Engineer: The target is a PASTA domain-containing protein from Actinomycetota: MANTRVHRLISDGPPIRTWVMPDLGGLGRQRAESWVEDSGFRVTVRQVRITGRPAGTVVGQLPLAGYPIRSNDIVELTVAR

The starting binder is an antibody Fv: VH: EVQLEQSGAELMKPGASVKISCKATGYTSSSNYIEWIKQRPGHSLEWIGEIDMGDGWTYYNEKVKGKVTFTADASSNTAYMQLSSLTSEDSAVYYCARDQKGGYYWGQGTTLTVSS VL: DIELTQSPATLSVTPGDSVSLSCRASQSVSSFLHWYQQKSHESPRLLIKYSSELVSGIPSRFSGSGSGTDFTLSINSVETEDFGVYFCQQVLNNPLTFGGGTKLDIK

Modelled complex:
Amino acid sequence: MANTRVHRLISDGPPIRTWVMPDLGGLGRQRAESWVEDSGFRVTVRQVRITGRPAGTVVGQLPLAGYPIRSNDIVELTVAR
Amino acid sequence: EVQLEQSGAELMKPGASVKISCKATGYTSSSNYIEWIKQRPGHSLEWIGEIDMGDGWTYYNEKVKGKVTFTADASSNTAYMQLSSLTSEDSAVYYCARDQKGGYYWGQGTTLTVSS
Amino acid sequence: DIELTQSPATLSVTPGDSVSLSCRASQSVSSFLHWYQQKSHESPRLLIKYSSELVSGIPSRFSGSGSGTDFTLSINSVETEDFGVYFCQQVLNNPLTFGGGTKLDIK
Repeated sequence: MANTRVHRLISDGPPIRTWVMPDLGGLGRQRAESWVEDSGFRVTVRQVRITGRPAGTVVGQLPLAGYPIRSNDIVELTVAR
Repeated sequence: EVQLEQSGAELMKPGASVKISCKATGYTSSSNYIEWIKQRPGHSLEWIGEIDMGDGWTYYNEKVKGKVTFTADASSNTAYMQLSSLTSEDSAVYYCARDQKGGYYWGQGTTLTVSS
Repeated sequence: DIELTQSPATLSVTPGDSVSLSCRASQSVSSFLHWYQQKSHESPRLLIKYSSELVSGIPSRFSGSGSGTDFTLSINSVETEDFGVYFCQQVLNNPLTFGGGTKLDIK
């Protein structure tokens, strides 16, 4: 399931936000996009035809779940058509 | 921020069709969805579905299959919901809403009354 | 569809009291739960996103907690402007669903 975690690194330079990328699989495309935007990232969506998957659901993501994501990263969602 | 302005109240006869509009003004995010929600008197809120105003993608609650059609006019930044074959069960306040960074913005509501 | 059960149905309090409103989901929604306030003849107003994230412009006396199936909206020191109906909404799975609401009344 998706988790939102925000923490502030203490440094002499600008604050750096680091998140752990949640698993967005199975979410509706709007819900996943909203989460990404609410978390402060940009999002792109590509659609694929996949038999046996409900249209409009997330079937892939970059970064993968469990990987770090930082300011200015773009989340790519793959959504079943 | 974003404001959603809905068309005015409608008084309709059973069997007719009606189209409710929702115009978005103000700041918009990269997410371009309009959601629709029904609230009957004495009932909770019921999510009808959504439209992506950018590419026309839609999702409909199965409970409204065949009753509701969403469209959008990107040039006027306006979403529409058409209800067909009206019955008294369609009498409600209908809201449009937009999930946008920092908030979740609702229109003022459109009251639909279907009376025989 | 994911059912949301809110309790109590009505809660009568005096201004200055602190209260907690419950929302229970029929299956896990992780943190994908929002809270709204609706006053008579008005559209709903979003208070809390993602279980605990206070929306900009909402008074800090409101807070949210919970994950999975059990969620709580708390109001510390209720003010007269807080009376109305409170709804939870799950935003994990389509179709999105709302709880039946808790009416917060003045005692």

Where does it sit?

Analyst: Against a helical stretch, from target Arg29 to Asp38, and the neighbouring loops. Binder residues carry H: or L: and are numbered sequentially along each chain; unprefixed residues are the target's. All structures and outcomes here are computed, not measured.

Engineer: The first step puts lysine in place of both H:Ser30, which hydrogen-bonds to Glu37, and H:Gly102, which grazes Asp38. What happens?

Analyst: It scores above the start and becomes the reference, the design to beat. H:Lys30 hydrogen-bonds to Ser34 and forms a salt bridge with Asp38, while H:Lys102 finds no steady partner. Positive charge probably suits this acidic patch, though neither mutation is isolated.

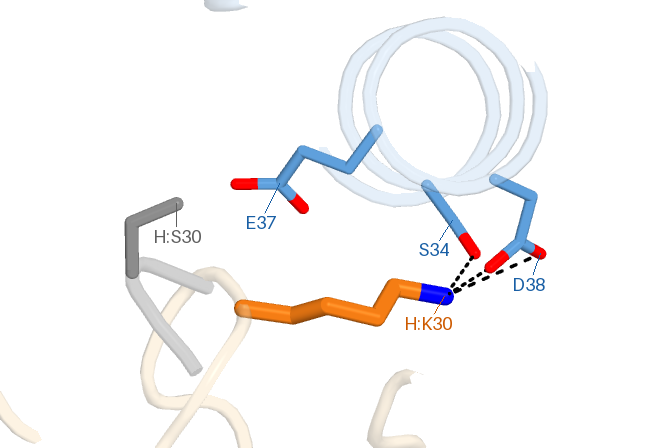
Lysine in place of H:Ser30 beside Ser34, Glu37 and Asp38, with the old side chain gray, the new orange and target residues blue. The close-ups each come from a single predicted structure, whose polar contacts are dashed; some don't hold up in repeat predictions, and the text doesn't count them.

Engineer: What about leucine in place of that H:Lys30, with phenylalanine in place of H:Tyr33, which hydrogen-bonds to Arg29 and Glu33?

Analyst: That scores far below the reference, with no reliable placement on the target. Both mutations remove polar groups facing charged residues, a plausible cause.

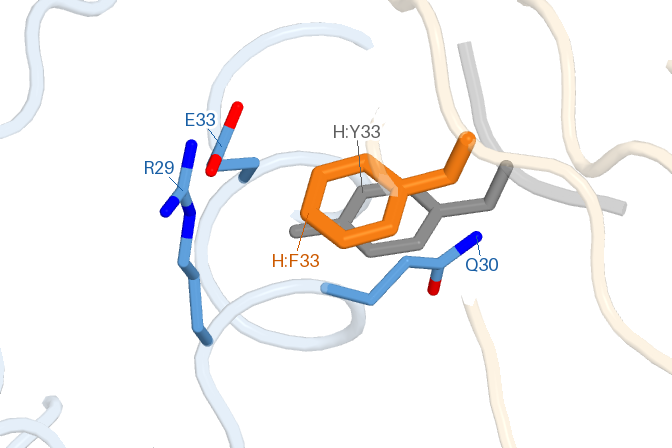
Phenylalanine in place of H:Tyr33, with Arg29, Gln30 and Glu33.

Engineer: And arginine in place of H:Lys101, with isoleucine in place of L:Val91? The old residues only brush Glu37 and Arg31, respectively.

Analyst: The score is about level, so neither is kept. H:Arg101 hydrogen-bonds to the Glu37 backbone, but L:Ile91 still only skims Arg31.

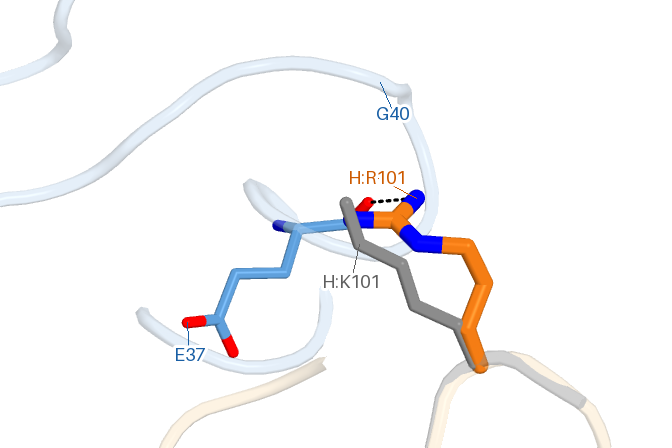
Arginine in place of H:Lys101, with Glu37 and Gly40.

Engineer: Take valine in place of H:Tyr33, aspartate in place of L:Tyr50 and phenylalanine in place of L:Asn94. L:Tyr50 lies against Trp35 and hydrogen-bonds to Asp38; L:Asn94 grazes Arg31.

Analyst: This variant falls far below the reference, and its position is uncertain. Losing two interface rings and bringing negative charge toward Asp38 could each contribute.

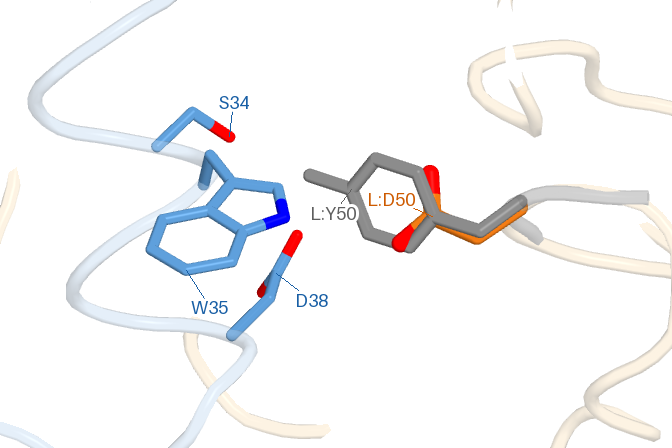
Aspartate in place of L:Tyr50, overlaid on the earlier pose, with Ser34, Trp35 and Asp38.

Engineer: How does isoleucine in place of L:Val91 fare alongside arginine in place of L:Leu92, which rests on Leu27?

Analyst: The pair scores far above the reference and replaces it. L:Ile91 now nestles against Arg31, while L:Arg92 keeps the Leu27 contact and hydrogen-bonds to the Gly25 backbone. A closer fit may explain the gain, but the credit cannot be divided.

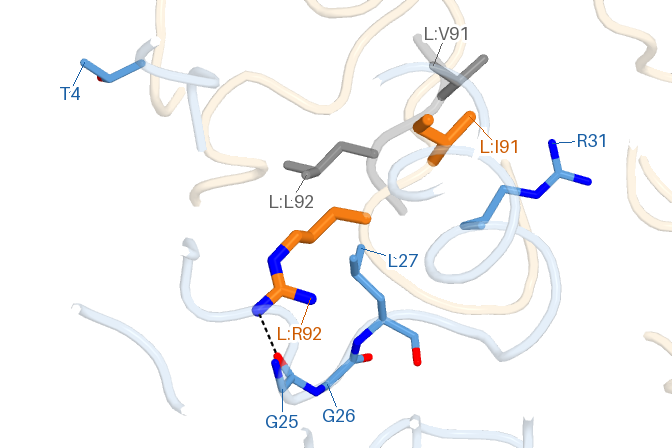
Arginine in place of L:Leu92 and isoleucine in place of L:Val91, with Gly25, Leu27 and Arg31.

Engineer: What about asparagine in place of L:Ser31, which just reaches Met1?

Analyst: It scores about the same and is dropped. The asparagine holds no steady contact, and there seems little to lose here.

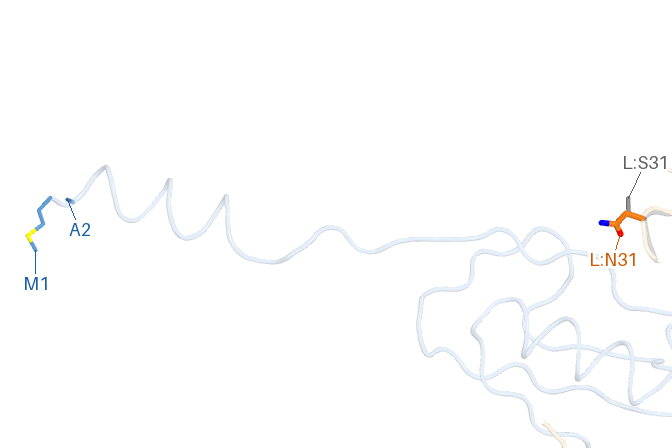
Asparagine in place of L:Ser31, with Met1 and Ala2.

Engineer: And asparagine in place of L:Arg92, with its contacts to Gly25 and Leu27?

Analyst: Essentially a tie, so arginine stays. The asparagine merely brushes the loop around Leu27, suggesting that the arginine's hydrogen bond is dispensable and cannot alone explain the earlier gain.

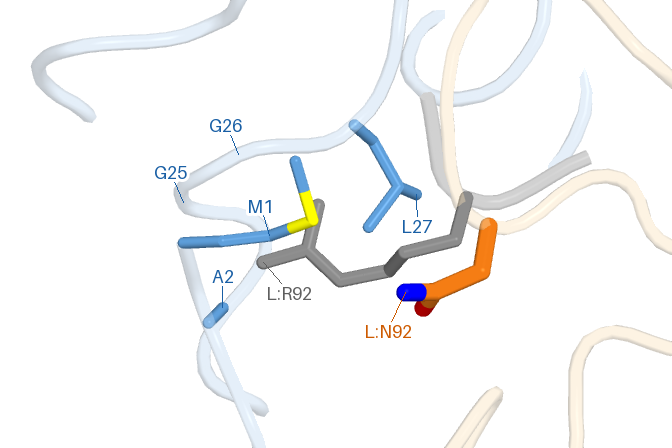
Asparagine in place of L:Arg92, with Gly25, Gly26 and Leu27.

Engineer: Suppose we have aspartate in place of H:Ser31, now hydrogen-bonded to Glu37, and serine in place of H:Glu35, which pairs with Arg31.

Analyst: That scores below the reference. H:Asp31 only grazes Gln30 and Ser34, and H:Ser35 has no steady contact. Acid near Glu37 may be repelled, and serine is probably too short for Arg31.

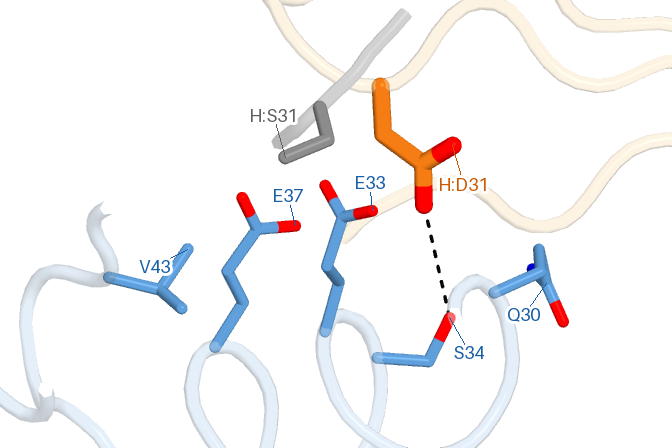
Aspartate in place of H:Ser31, with Gln30, Ser34 and Glu37.

Engineer: What does arginine in place of H:Lys30 do? The lysine touches Ser34, Glu37 and Asp38.

Analyst: It scores above the reference and is carried forward. Its broad guanidinium group forms salt bridges with both Glu37 and Asp38, the likely benefit. Meanwhile, H:Glu35 loses its bridge to Arg31, and L:Asn94 gains a hydrogen bond there.

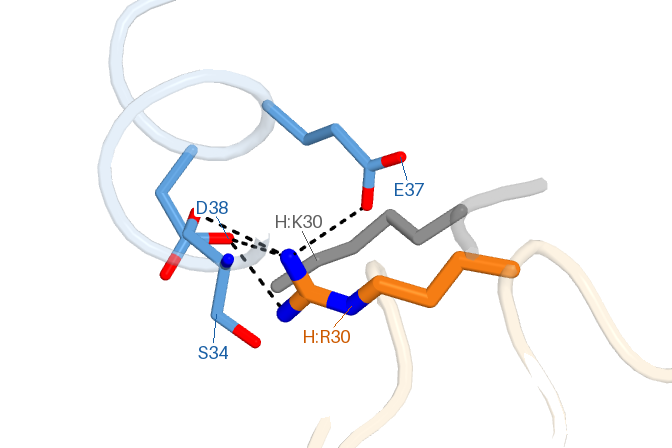
Arginine in place of H:Lys30, with Ser34, Glu37 and Asp38.

Engineer: Consider isoleucine in place of H:Asp99, which hydrogen-bonds to Ser34 but sits near the like-charged Asp38, and threonine in place of L:Ile91, against Arg31.

Analyst: The result is far below the reference. L:Thr91 still meets Arg31, but H:Ile99 rests on Gln30, and H:Arg30 loses Ser34 and Asp38. Disrupting that polar network may outweigh any relief from repulsion.

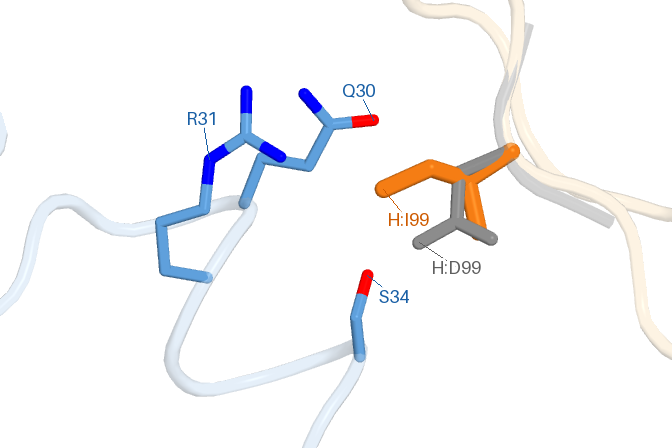
Isoleucine in place of H:Asp99, with Gln30, Arg31 and Ser34.

Engineer: And methionine in place of L:Glu53, which has no steady target contact?

Analyst: The score barely moves, and the reference stands. Methionine lies against Asp38, apparently adding little.

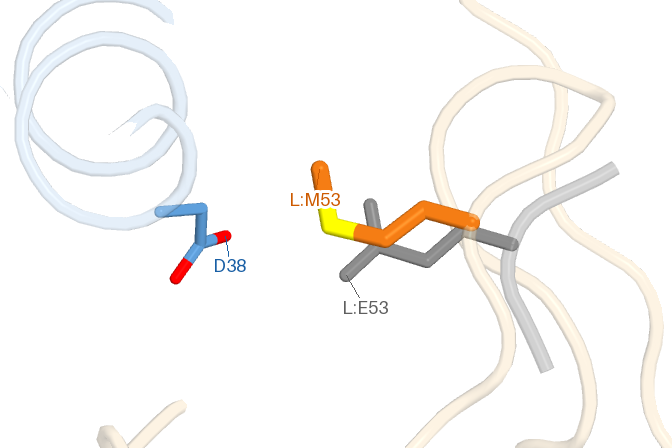
Methionine in place of L:Glu53, with Asp38.

Engineer: What about glutamine in place of H:Glu35, now hydrogen-bonded to Gln30, with glycine in place of L:Asn94, hydrogen-bonded to Arg31?

Analyst: Together they score far below the reference. Both bonds vanish, and H:Asp52 and H:Trp57 lose hold of Arg29. Removing a charge and a polar partner around Arg31 probably loosens the wider interface.

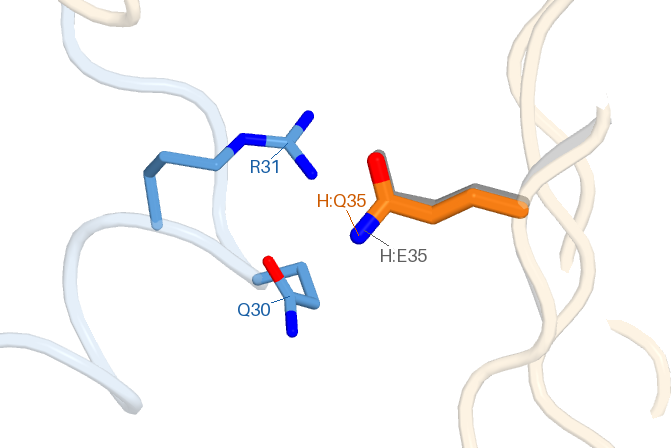
Glutamine in place of H:Glu35, with Gln30 and Arg31.

Engineer: This step has lysine in place of H:Arg30, which bridges Glu37 and Asp38; glutamate in place of H:Asp55, paired with Arg29; and methionine in place of the unengaged L:Glu53.

Analyst: It scores above the reference, and all three are kept. The modelled pose shifts: H:Lys30 only grazes Val43, H:Glu55 hydrogen-bonds to Gln47, and L:Met53 meets Asp38. H:Trp57 gains Gln47 and Ala55, and H:Glu35 regains Arg31, while H:Tyr33 loses its hydrogen bonds. Methionine alone is neutral and lysine earlier trails arginine, so glutamate's longer reach is a plausible but unproven cause.

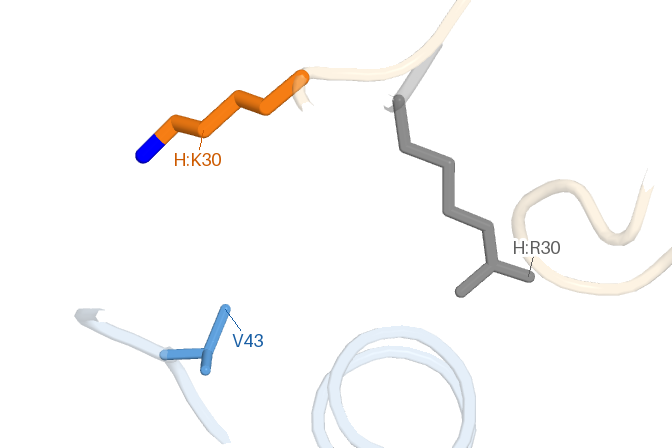
Lysine in place of H:Arg30, with the old binder overlaid on the new pose, near Val43.

Engineer: How about valine in place of H:Lys101, which skims Glu37 and Asp38?

Analyst: It scores level with the reference and is not kept. Valine rests against Glu37. With arginine also tolerated earlier, this position seems permissive.

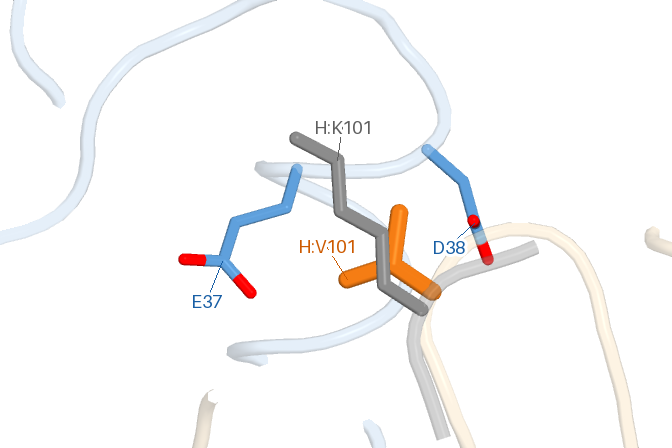
Valine in place of H:Lys101, with Glu37 and Asp38.

Engineer: And isoleucine in place of H:Tyr33, now lying against Gln30, with serine in place of L:Leu96, against Arg31?

Analyst: That lands below the reference. H:Ile33 keeps Gln30 and adds a backbone hydrogen bond, but L:Ser96 hardly reaches Arg31, and H:Glu50 loses its salt bridge there. Smaller side chains may leave that arginine poorly enclosed.

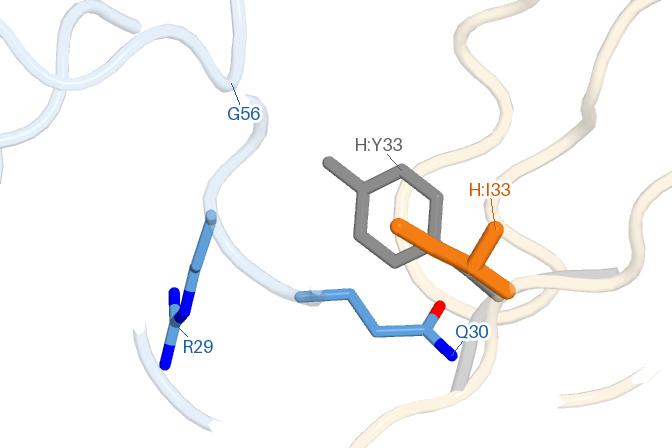
Isoleucine in place of H:Tyr33, with Arg29, Gln30 and Gly56.

Engineer: What about leucine in place of H:Asp99, still bonded to Ser34 and close to Asp38?

Analyst: It scores below the reference. Leucine touches Gln30, Arg31 and Ser34 but cannot make the side-chain hydrogen bond, and H:Glu55 and H:Trp57 lose Gln47. As the isoleucine variant also suggests, a polar group seems preferable here.

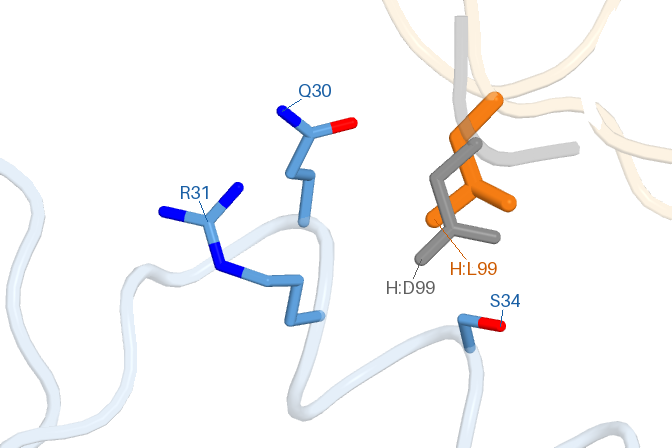
Leucine in place of H:Asp99, with Gln30, Arg31 and Ser34.

Engineer: Which design is best overall?

Analyst: The one carrying H:Lys30, H:Glu55, H:Lys102, L:Met53, L:Ile91 and L:Arg92. It scores far above the start, with a confidently predicted interface: VH: EVQLEQSGAELMKPGASVKISCKATGYTSKSNYIEWIKQRPGHSLEWIGEIDMGEGWTYYNEKVKGKVTFTADASSNTAYMQLSSLTSEDSAVYYCARDQKKGYYWGQGTTLTVSS VL: DIELTQSPATLSVTPGDSVSLSCRASQSVSSFLHWYQQKSHESPRLLIKYSSMLVSGIPSRFSGSGSGTDFTLSINSVETEDFGVYFCQQIRNNPLTFGGGTKLDIK

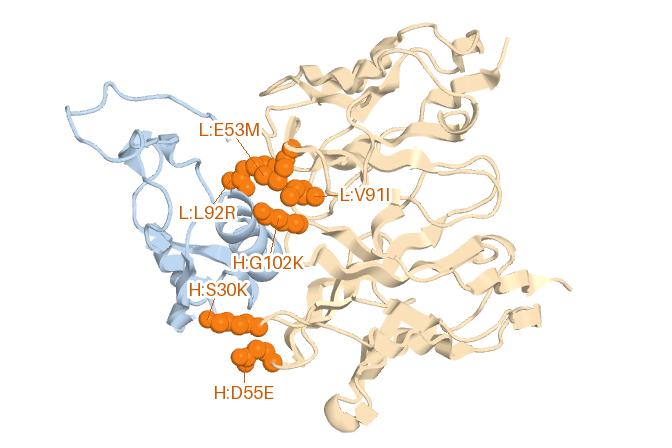
The final complex, target pale blue and binder pale orange, with side chains that differ from the start as orange spheres.

Engineer: So what does this target want from a binder?

Analyst: The predictions favor enclosing Arg31 with acids at H:35 and H:50, a hydrogen-bonding partner at L:94, and aliphatic side chains at L:91 and L:96. Aromatics cover the surrounding surface: H:Tyr33 on Gln30, L:Phe32 and L:Tyr50 on Trp35, and H:Trp57 around Gln47 and Val79, with H:Glu55 alongside. Ser34 suits H:Asp99, while Asp38 takes L:Lys49 and the L:Tyr50 hydroxyl. A basic residue at H:30 is favored, though its contacts depend on the pose. H:101, L:31, L:53 and L:92 tolerate some variation.

The predictions argue against hydrophobic replacements at H:99. On evidence from combined mutations only, they also discourage replacing the tyrosines at H:33 and L:50, stripping away the partners of Arg31, or adding acids at H:31 or L:50, facing Glu37 and Asp38.